# Side-chain changes in a minibinder against Trichuris dynein light chain

An arginine projects from a helix of the target, Trichuris dynein light chain, beside a sheet that exposes several nonpolar side chains. A 94-residue minibinder is modelled across both features. All structures and binding changes described here are computed, not measured in the laboratory. Each step modifies the parent, meaning the best design so far.

Target sequence: MPKEAFIKIVDMPENMRQRAVDLAKEALEKFEVEREMASYLKKGFEQTFGPTWHCIVGRQFSSYVTHENGSYIYFYLGKEAWLLFKSA

Starting binder sequence: MSDKERTRTITIFDDDNKELKREKVNTVREALLVVVDYIEEGKKFDDAELENDEGETGIVSVSSDGKSAFLMVEGRLVPFERLDKEAVENYEFN

Predicted structure:
């Protein structure tokens, strides 16, 4: 079945949001380890939008971080929470 | 988050998810110092993972220049705007 993302908090242009979700779907198909999924998304984002991004994947965690304007997304996909942001 | 002593393992990985270094530590601070030492030795790596004795894992995400990090430990994100010995030794885990 196709997996759908539930965006919880976002400060990010639509094209970047779609890229983040697409990369997360790819990561879920390729990896089972959360660290590997996070690394895949971070690297894919840095290839397109430049350094420096951080990505955290886990079942439950606080999403409060300081970030650059327009560079933050927190969403659920699969059974995981995904945080992707560029630090200020 | 409390930096209480418990058995933990810090593992450093390369860009292909291959283990480069694995070390047993007792505190989160000790785990971060392992990563800082690795950076100061000029060794290349991608990220790290901290696992506790109950199997809970956390990601240590390090910036591309190696100077800052965001750690996820026990459900909390811990930012280090400057990842060096002084910052790690002085961080107050609460």

## 1. N17E

What N17E does to predicted binding is weaken it sharply. In the parent, loop residue Asn17 hydrogen-bonds to target Arg35 and rests against target Glu36. The variant cannot be placed reliably on the target, possibly because the new carboxylate is repelled by Glu36. The parent is kept.

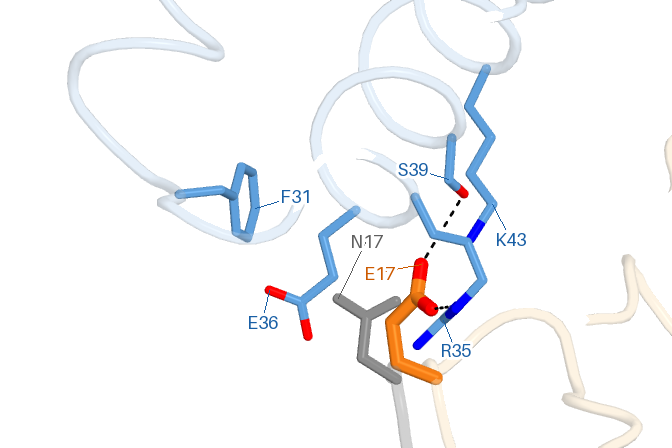
N17E near target Arg35, Glu36 and Ser39, with the old side chain gray, the new one orange and target residues blue. Dashes in these pictures mark polar contacts in a single prediction; the text follows the consensus of the predictions, so the two can differ.

## 2. V62T

For the V62T variant, predicted affinity relative to the parent falls. Val62, in binder strand 4, only grazes target Lys42 and His54. Thr62 gains a backbone hydrogen bond to Lys42, but binder Glu49 and Ser61 lose their packing with target Arg35 and His54, respectively. These losses may outweigh the gain, and the change is dropped.

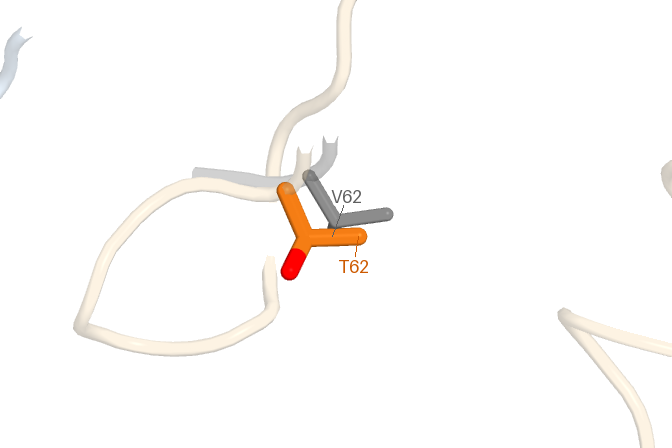
The V62T change, with no target residue near enough to be drawn.

## 3. D46P/I59F/L77W

The binder bearing D46P/I59F/L77W is predicted to stick far less well than the parent. Binder Asp46 (strand 3) hydrogen-bonds to target Ser39 and forms a salt bridge with target Lys43. Binder Ile59 (strand 4) meets target Arg35 and Ile56, while binder Leu77 (strand 6) covers target Ile56 and Val65. No dependable complex emerges for the variant. Proline cannot make the polar contacts, and the aromatic rings may crowd the site, but these effects cannot be separated. The parent stands.

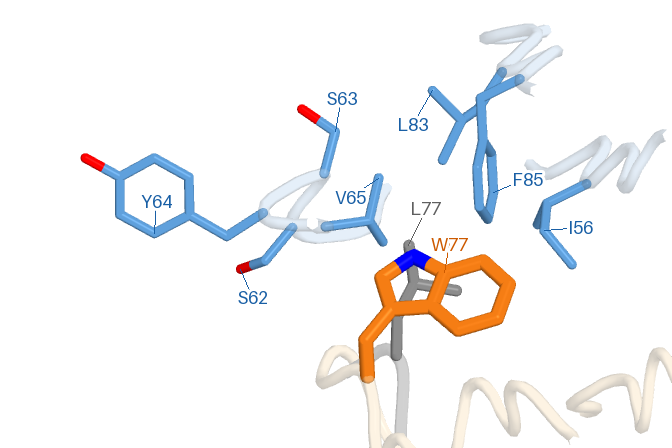
L77W among target Ile56, Val65, Leu83 and Phe85.

## 4. F13N/I59E/F70Y

In silico, the affinity of F13N/I59E/F70Y declines steeply relative to the parent. Binder Phe13 (strand 1) lies against target Arg35, and binder Phe70 (strand 5) against target His54, Phe85 and Ser87. The variant's placement is uncertain. Losing the ring beside Arg35 could be costly, as could a charge beside target Ile56, though neither is tested alone. None of the changes is kept.

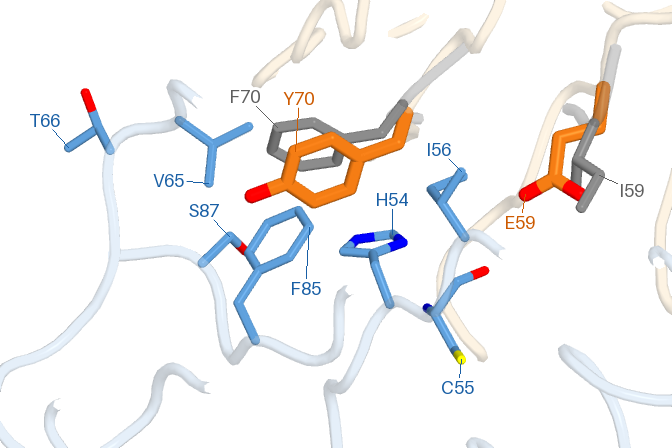
F70Y and I59E, laid onto the parent's pose, near target His54, Ile56 and Phe85.

## 5. E49A/I59T/F70R

Bearing E49A/I59T/F70R, the binder is expected to bind much less strongly than the parent. Alanine removes the salt bridge between Glu49, in binder strand 3, and target Arg35. The other changes bring polar or charged groups to a largely nonpolar patch. Any of these could contribute, and no trustworthy bound structure is available to distinguish them. The set is discarded.

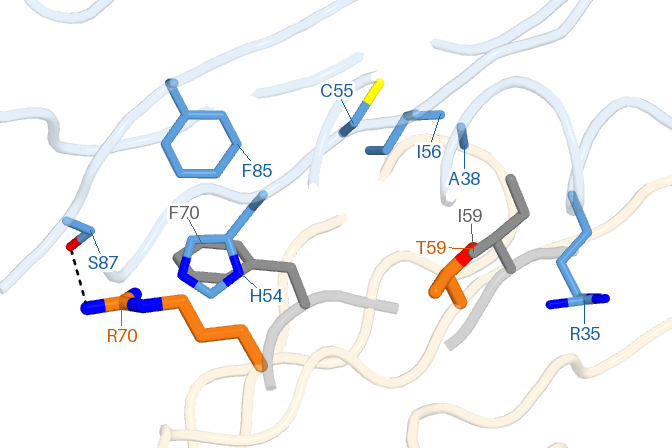
F70R and I59T with target Arg35, His54, Ile56 and Phe85.

## 6. L77V

The computed verdict on L77V is beneficial. Binder Leu77 touches target Ile56 and Val65. Valine keeps the first contact, trades the second for target Phe61 and Ser63, and forms a main-chain hydrogen bond with target Ser62. Being short and β-branched, it suits a strand and may let the backbones approach more closely. This variant becomes the parent.

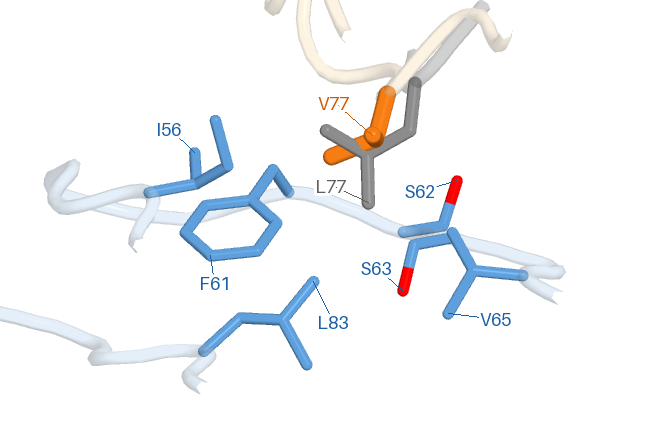
L77V beside target Ile56, Phe61, Ser62 and Ser63.

## 7. F13R/E49Q/G75Y

The predicted effect of F13R/E49Q/G75Y is to weaken binding greatly. In the parent, Phe13 and Glu49 engage target Arg35, and the binder's loop residue Gly75 bonds to the backbone of target Ser62. The variant finds no convincing binding mode. Its more positive surface may repel Arg35, or tyrosine may distort the loop, but the cause is unresolved. The parent is retained.

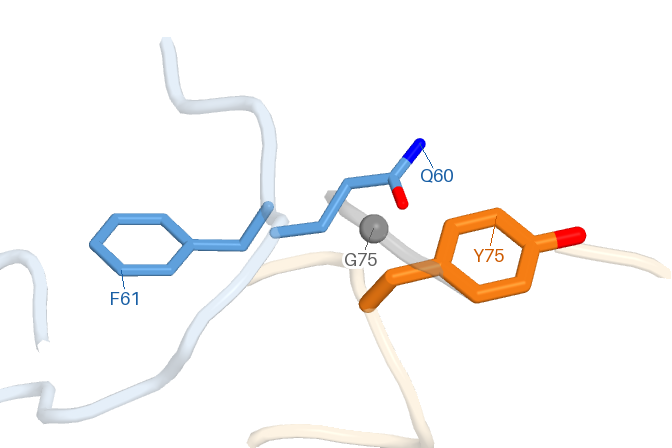
G75Y next to target Gln60 and Phe61.

## 8. D47Q/I59V/F70S

For D47Q/I59V/F70S, modelled affinity falls far below the parent's. Asp47, in binder strand 3, forms a salt bridge with target Arg35 that neutral glutamine cannot reproduce. The other changes shrink side chains facing target Ile56 and Phe85. The complex is too uncertain to show which loss matters, and the changes are not carried forward.

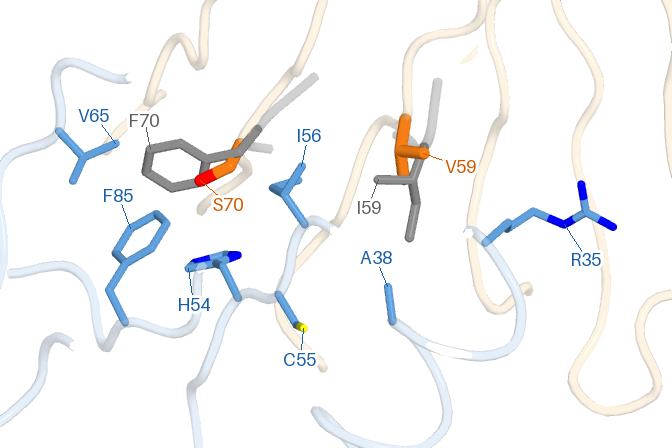
F70S and I59V near target Arg35, His54, Ile56 and Phe85.

## 9. F70L

The binder bearing F70L is predicted to hold the target less well than the parent. Leucine retains target His54 and Phe85 and gains Ile56, but gives up Val65 and Ser87. Binder Ser61 also loses packing with target His54, and binder Val77 with target Ile56. Leucine may therefore disturb the fit of its neighbours, and the change is dropped.

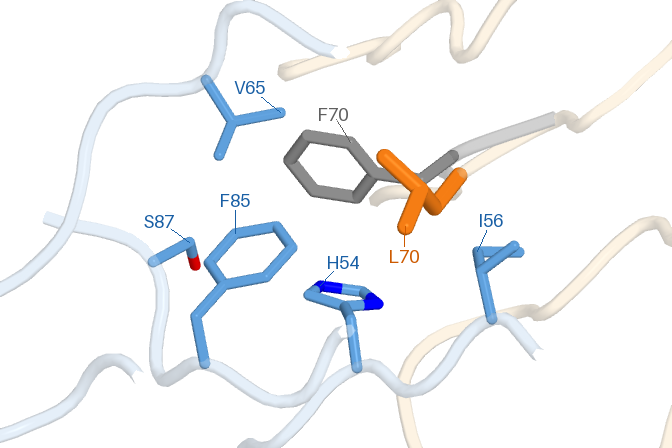
F70L facing target His54, Ile56, Val65 and Phe85.

## 10. M72R

In silico, affinity declines sharply from the parent's with M72R. Met72, in binder strand 5, nestles against target Ile56 and Phe61. Arginine keeps both and adds contacts, including a salt bridge to target Glu34 and a hydrogen bond to the backbone of target Val57. However, binder Ile59 and Ser61 lose packing with target Ile56 and His54, respectively. That disruption, plus the cost of stripping water from a charge, plausibly exceeds the gains. The parent stays.

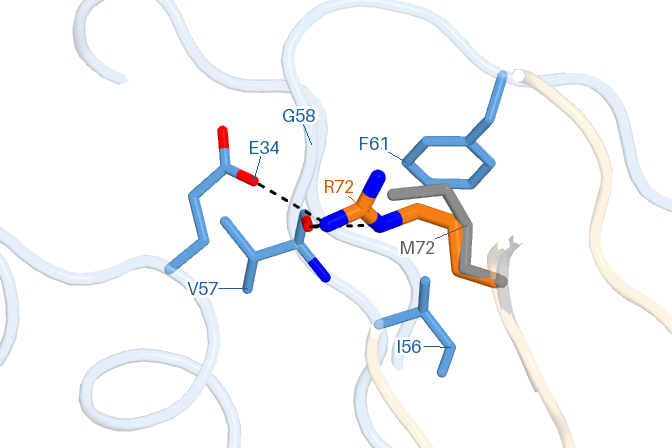
M72R with target Glu34, Ile56, Val57 and Phe61.

## 11. S63Q

Bearing S63Q, the binder is predicted to bind far less strongly than the parent. The binder's loop residue Ser63 lightly brushes target Thr52 and His54, whereas glutamine settles against Thr52. Target His54 gains a hydrogen bond from binder Ser68 but loses packing with binder Ser61. These modest shifts do not explain so large a decline. The change is discarded.

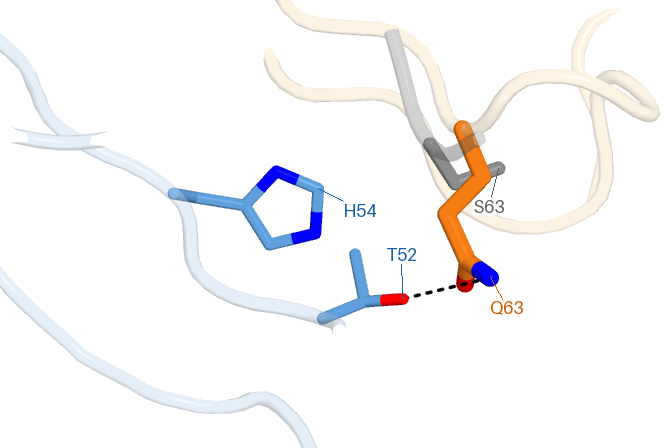
S63Q beside target Thr52 and His54.

## 12. D47N

The computed verdict on D47N is detrimental. Binder Asn47 still touches target Arg35, but a hydrogen bond replaces the salt bridge. Because asparagine nearly matches aspartate in shape, the lost charge is the likely cause. A new hydrogen bond from binder Ser64 to target Thr52 does not compensate, and Asp47 is retained.

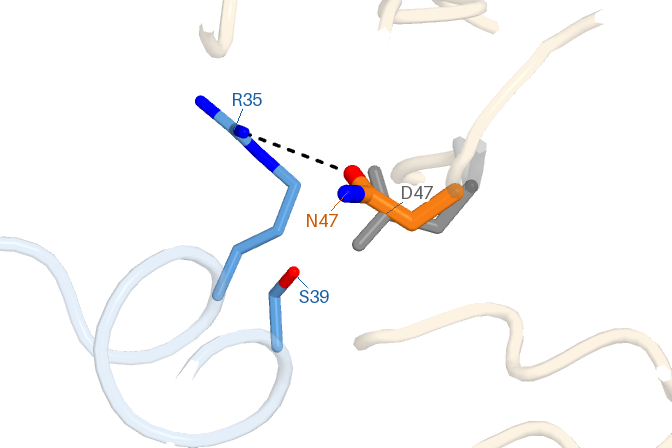
D47N near target Arg35 and Ser39.

## 13. D46N/I59F/E81I

What D46N/I59F/E81I does to modelled binding is weaken it. Binder Asn46 hydrogen-bonds to target Ser39 and Lys43 but lacks the salt bridge. Binder Phe59 keeps isoleucine's partners and adds target Ala38, while binder loop position 81 loses a marginal contact with target Thr66. The missing charge pair is a plausible cause, though not an isolated one. The parent is kept.

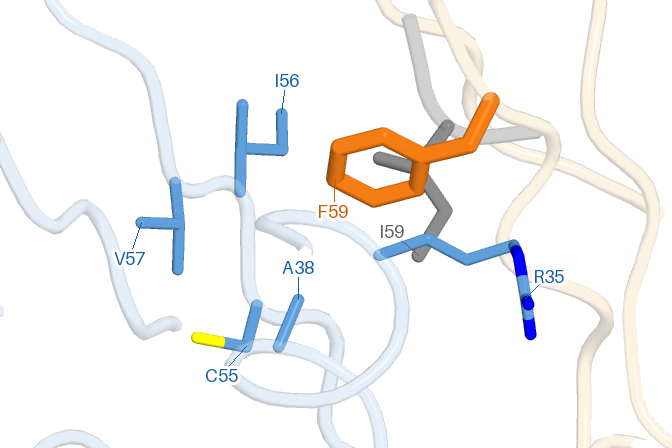
I59F among target Arg35, Ala38 and Ile56.

## 14. F70A

For the F70A variant, predicted affinity relative to the parent rises. Alanine still reaches target His54 and Phe85, and binder Ser68 now hydrogen-bonds to His54. Binder Ile59 gains target Val57. Binder Val77 gains target Val65 but loses its links to target Ser62 and Ser63. Removing the ring may let the surfaces resettle, although the decline with leucine shows that smaller is not always better here. F70A joins L77V in the parent.

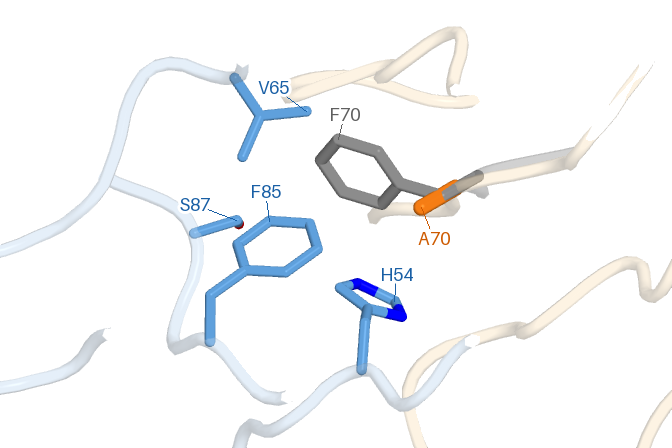
F70A facing target His54, Val65, Phe85 and Ser87.

## 15. A48V

The binder bearing A48V is expected to stick much less well than the parent. Position 48, in binder strand 3, only skims target Arg35 with either side chain. Elsewhere, binder Asp15 loses its salt bridge to target Lys43, binder Asn17 its contact with target Glu36, and binder Asp46 its hydrogen bond to target Ser39. The extra bulk may shift the binder against the target helix. Ala48 stays.

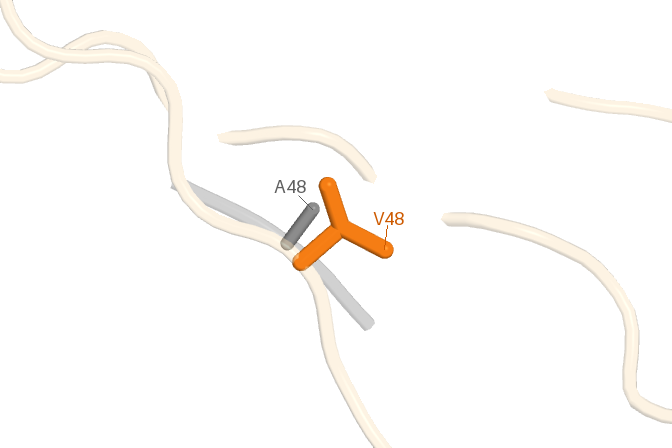
The A48V change, with no target residue close enough to appear.

## 16. M72L/P79W/E81P

In silico, the affinity of M72L/P79W/E81P improves over the parent's. Binder Leu72 preserves methionine's contacts. Pro79, in binder strand 6, meets only target Val65, whereas tryptophan also spans target His54, Phe85 and Ser87 and hydrogen-bonds to target Thr66. Binder position 81 loses target Ala88. Binder Val77 recovers target Ser62 and Ser63 at the expense of target Val65 and Leu83. The indole may cover surface vacated by binder Phe70, but no change can be credited alone. All three are carried forward.

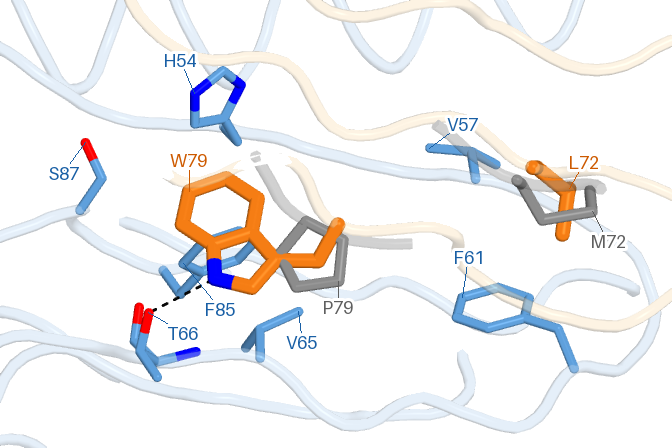
P79W and M72L with target His54, Phe61, Val65, Thr66 and Phe85.

## 17. E5I/I39L/I59Q

Bearing E5I/I39L/I59Q, the binder is predicted to bind much more weakly than the parent. Binder positions 5 (loop) and 39 (helix 1) make no lasting target contact before or after. Binder Gln59 keeps target Arg35 and Ile56 and adds hydrogen bonds to the target backbone at Cys55 and Val57, while binder Val77 loses Ile56. Burying an amide may be costly, although the other changes could also affect the fold. The set is discarded.

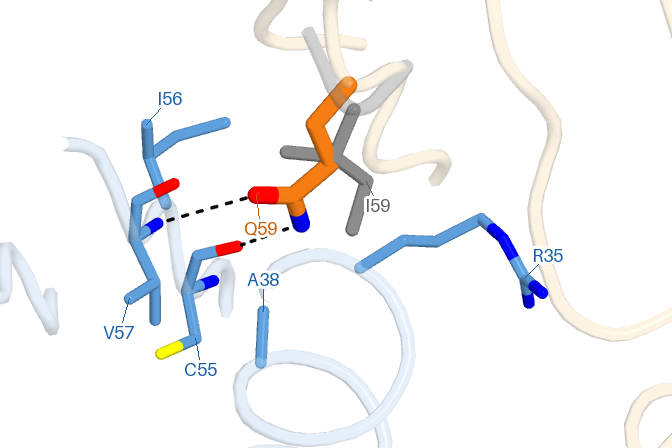
I59Q near target Arg35, Cys55, Ile56 and Val57.

## Final design and target preferences

The best design carries F70A/M72L/L77V/P79W/E81P. Its interface is modelled with confidence, and its predicted binding far exceeds that of the starting binder.

Final binder sequence: MSDKERTRTITIFDDDNKELKREKVNTVREALLVVVDYIEEGKKFDDAELENDEGETGIVSVSSDGKSAALLVEGRVVWFPRLDKEAVENYEFN

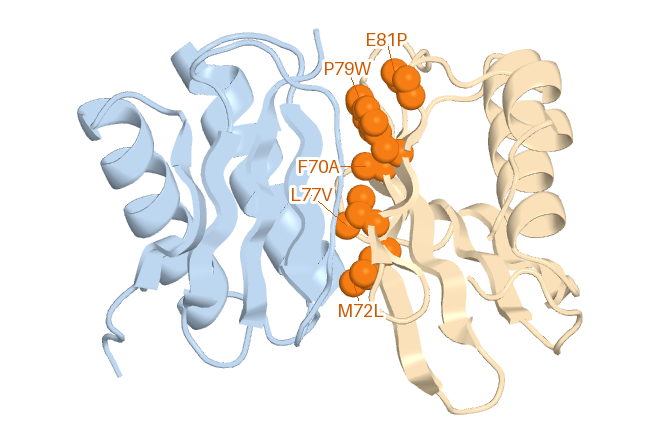
The final complex, with the target pale blue, the binder pale orange and side chains that differ from the start as orange spheres.

Along the target helix, the predictions favor well-placed carboxylates: binder Asp47 and Glu49 for target Arg35, and binder Asp15 and Asp46 for target Lys43. The evidence for charge is most direct at Asp47. The binder's aromatic Phe13 and neutral Asn17 also surround Arg35.

Over the target sheet, they favor nonpolar side chains of fitting size. Binder Ile59, Leu72 and Val77 gather around target Ile56, while a small Ala70 and a broad Trp79 on the binder share target His54 and Phe85. Binder Ser61 and Ser68 hydrogen-bond to His54, and the backbones of binder Gly75 and Val77 pair with target Ser62.

On the binder, the predictions disfavor glutamate at 17, asparagine at 47, threonine at 62, leucine at 70, arginine at 72 and added bulk at 48 or 63. Polar residues at 59 also fare poorly, though they appear only alongside other changes. New polar bonds tend not to improve predicted binding when existing packing is lost with them.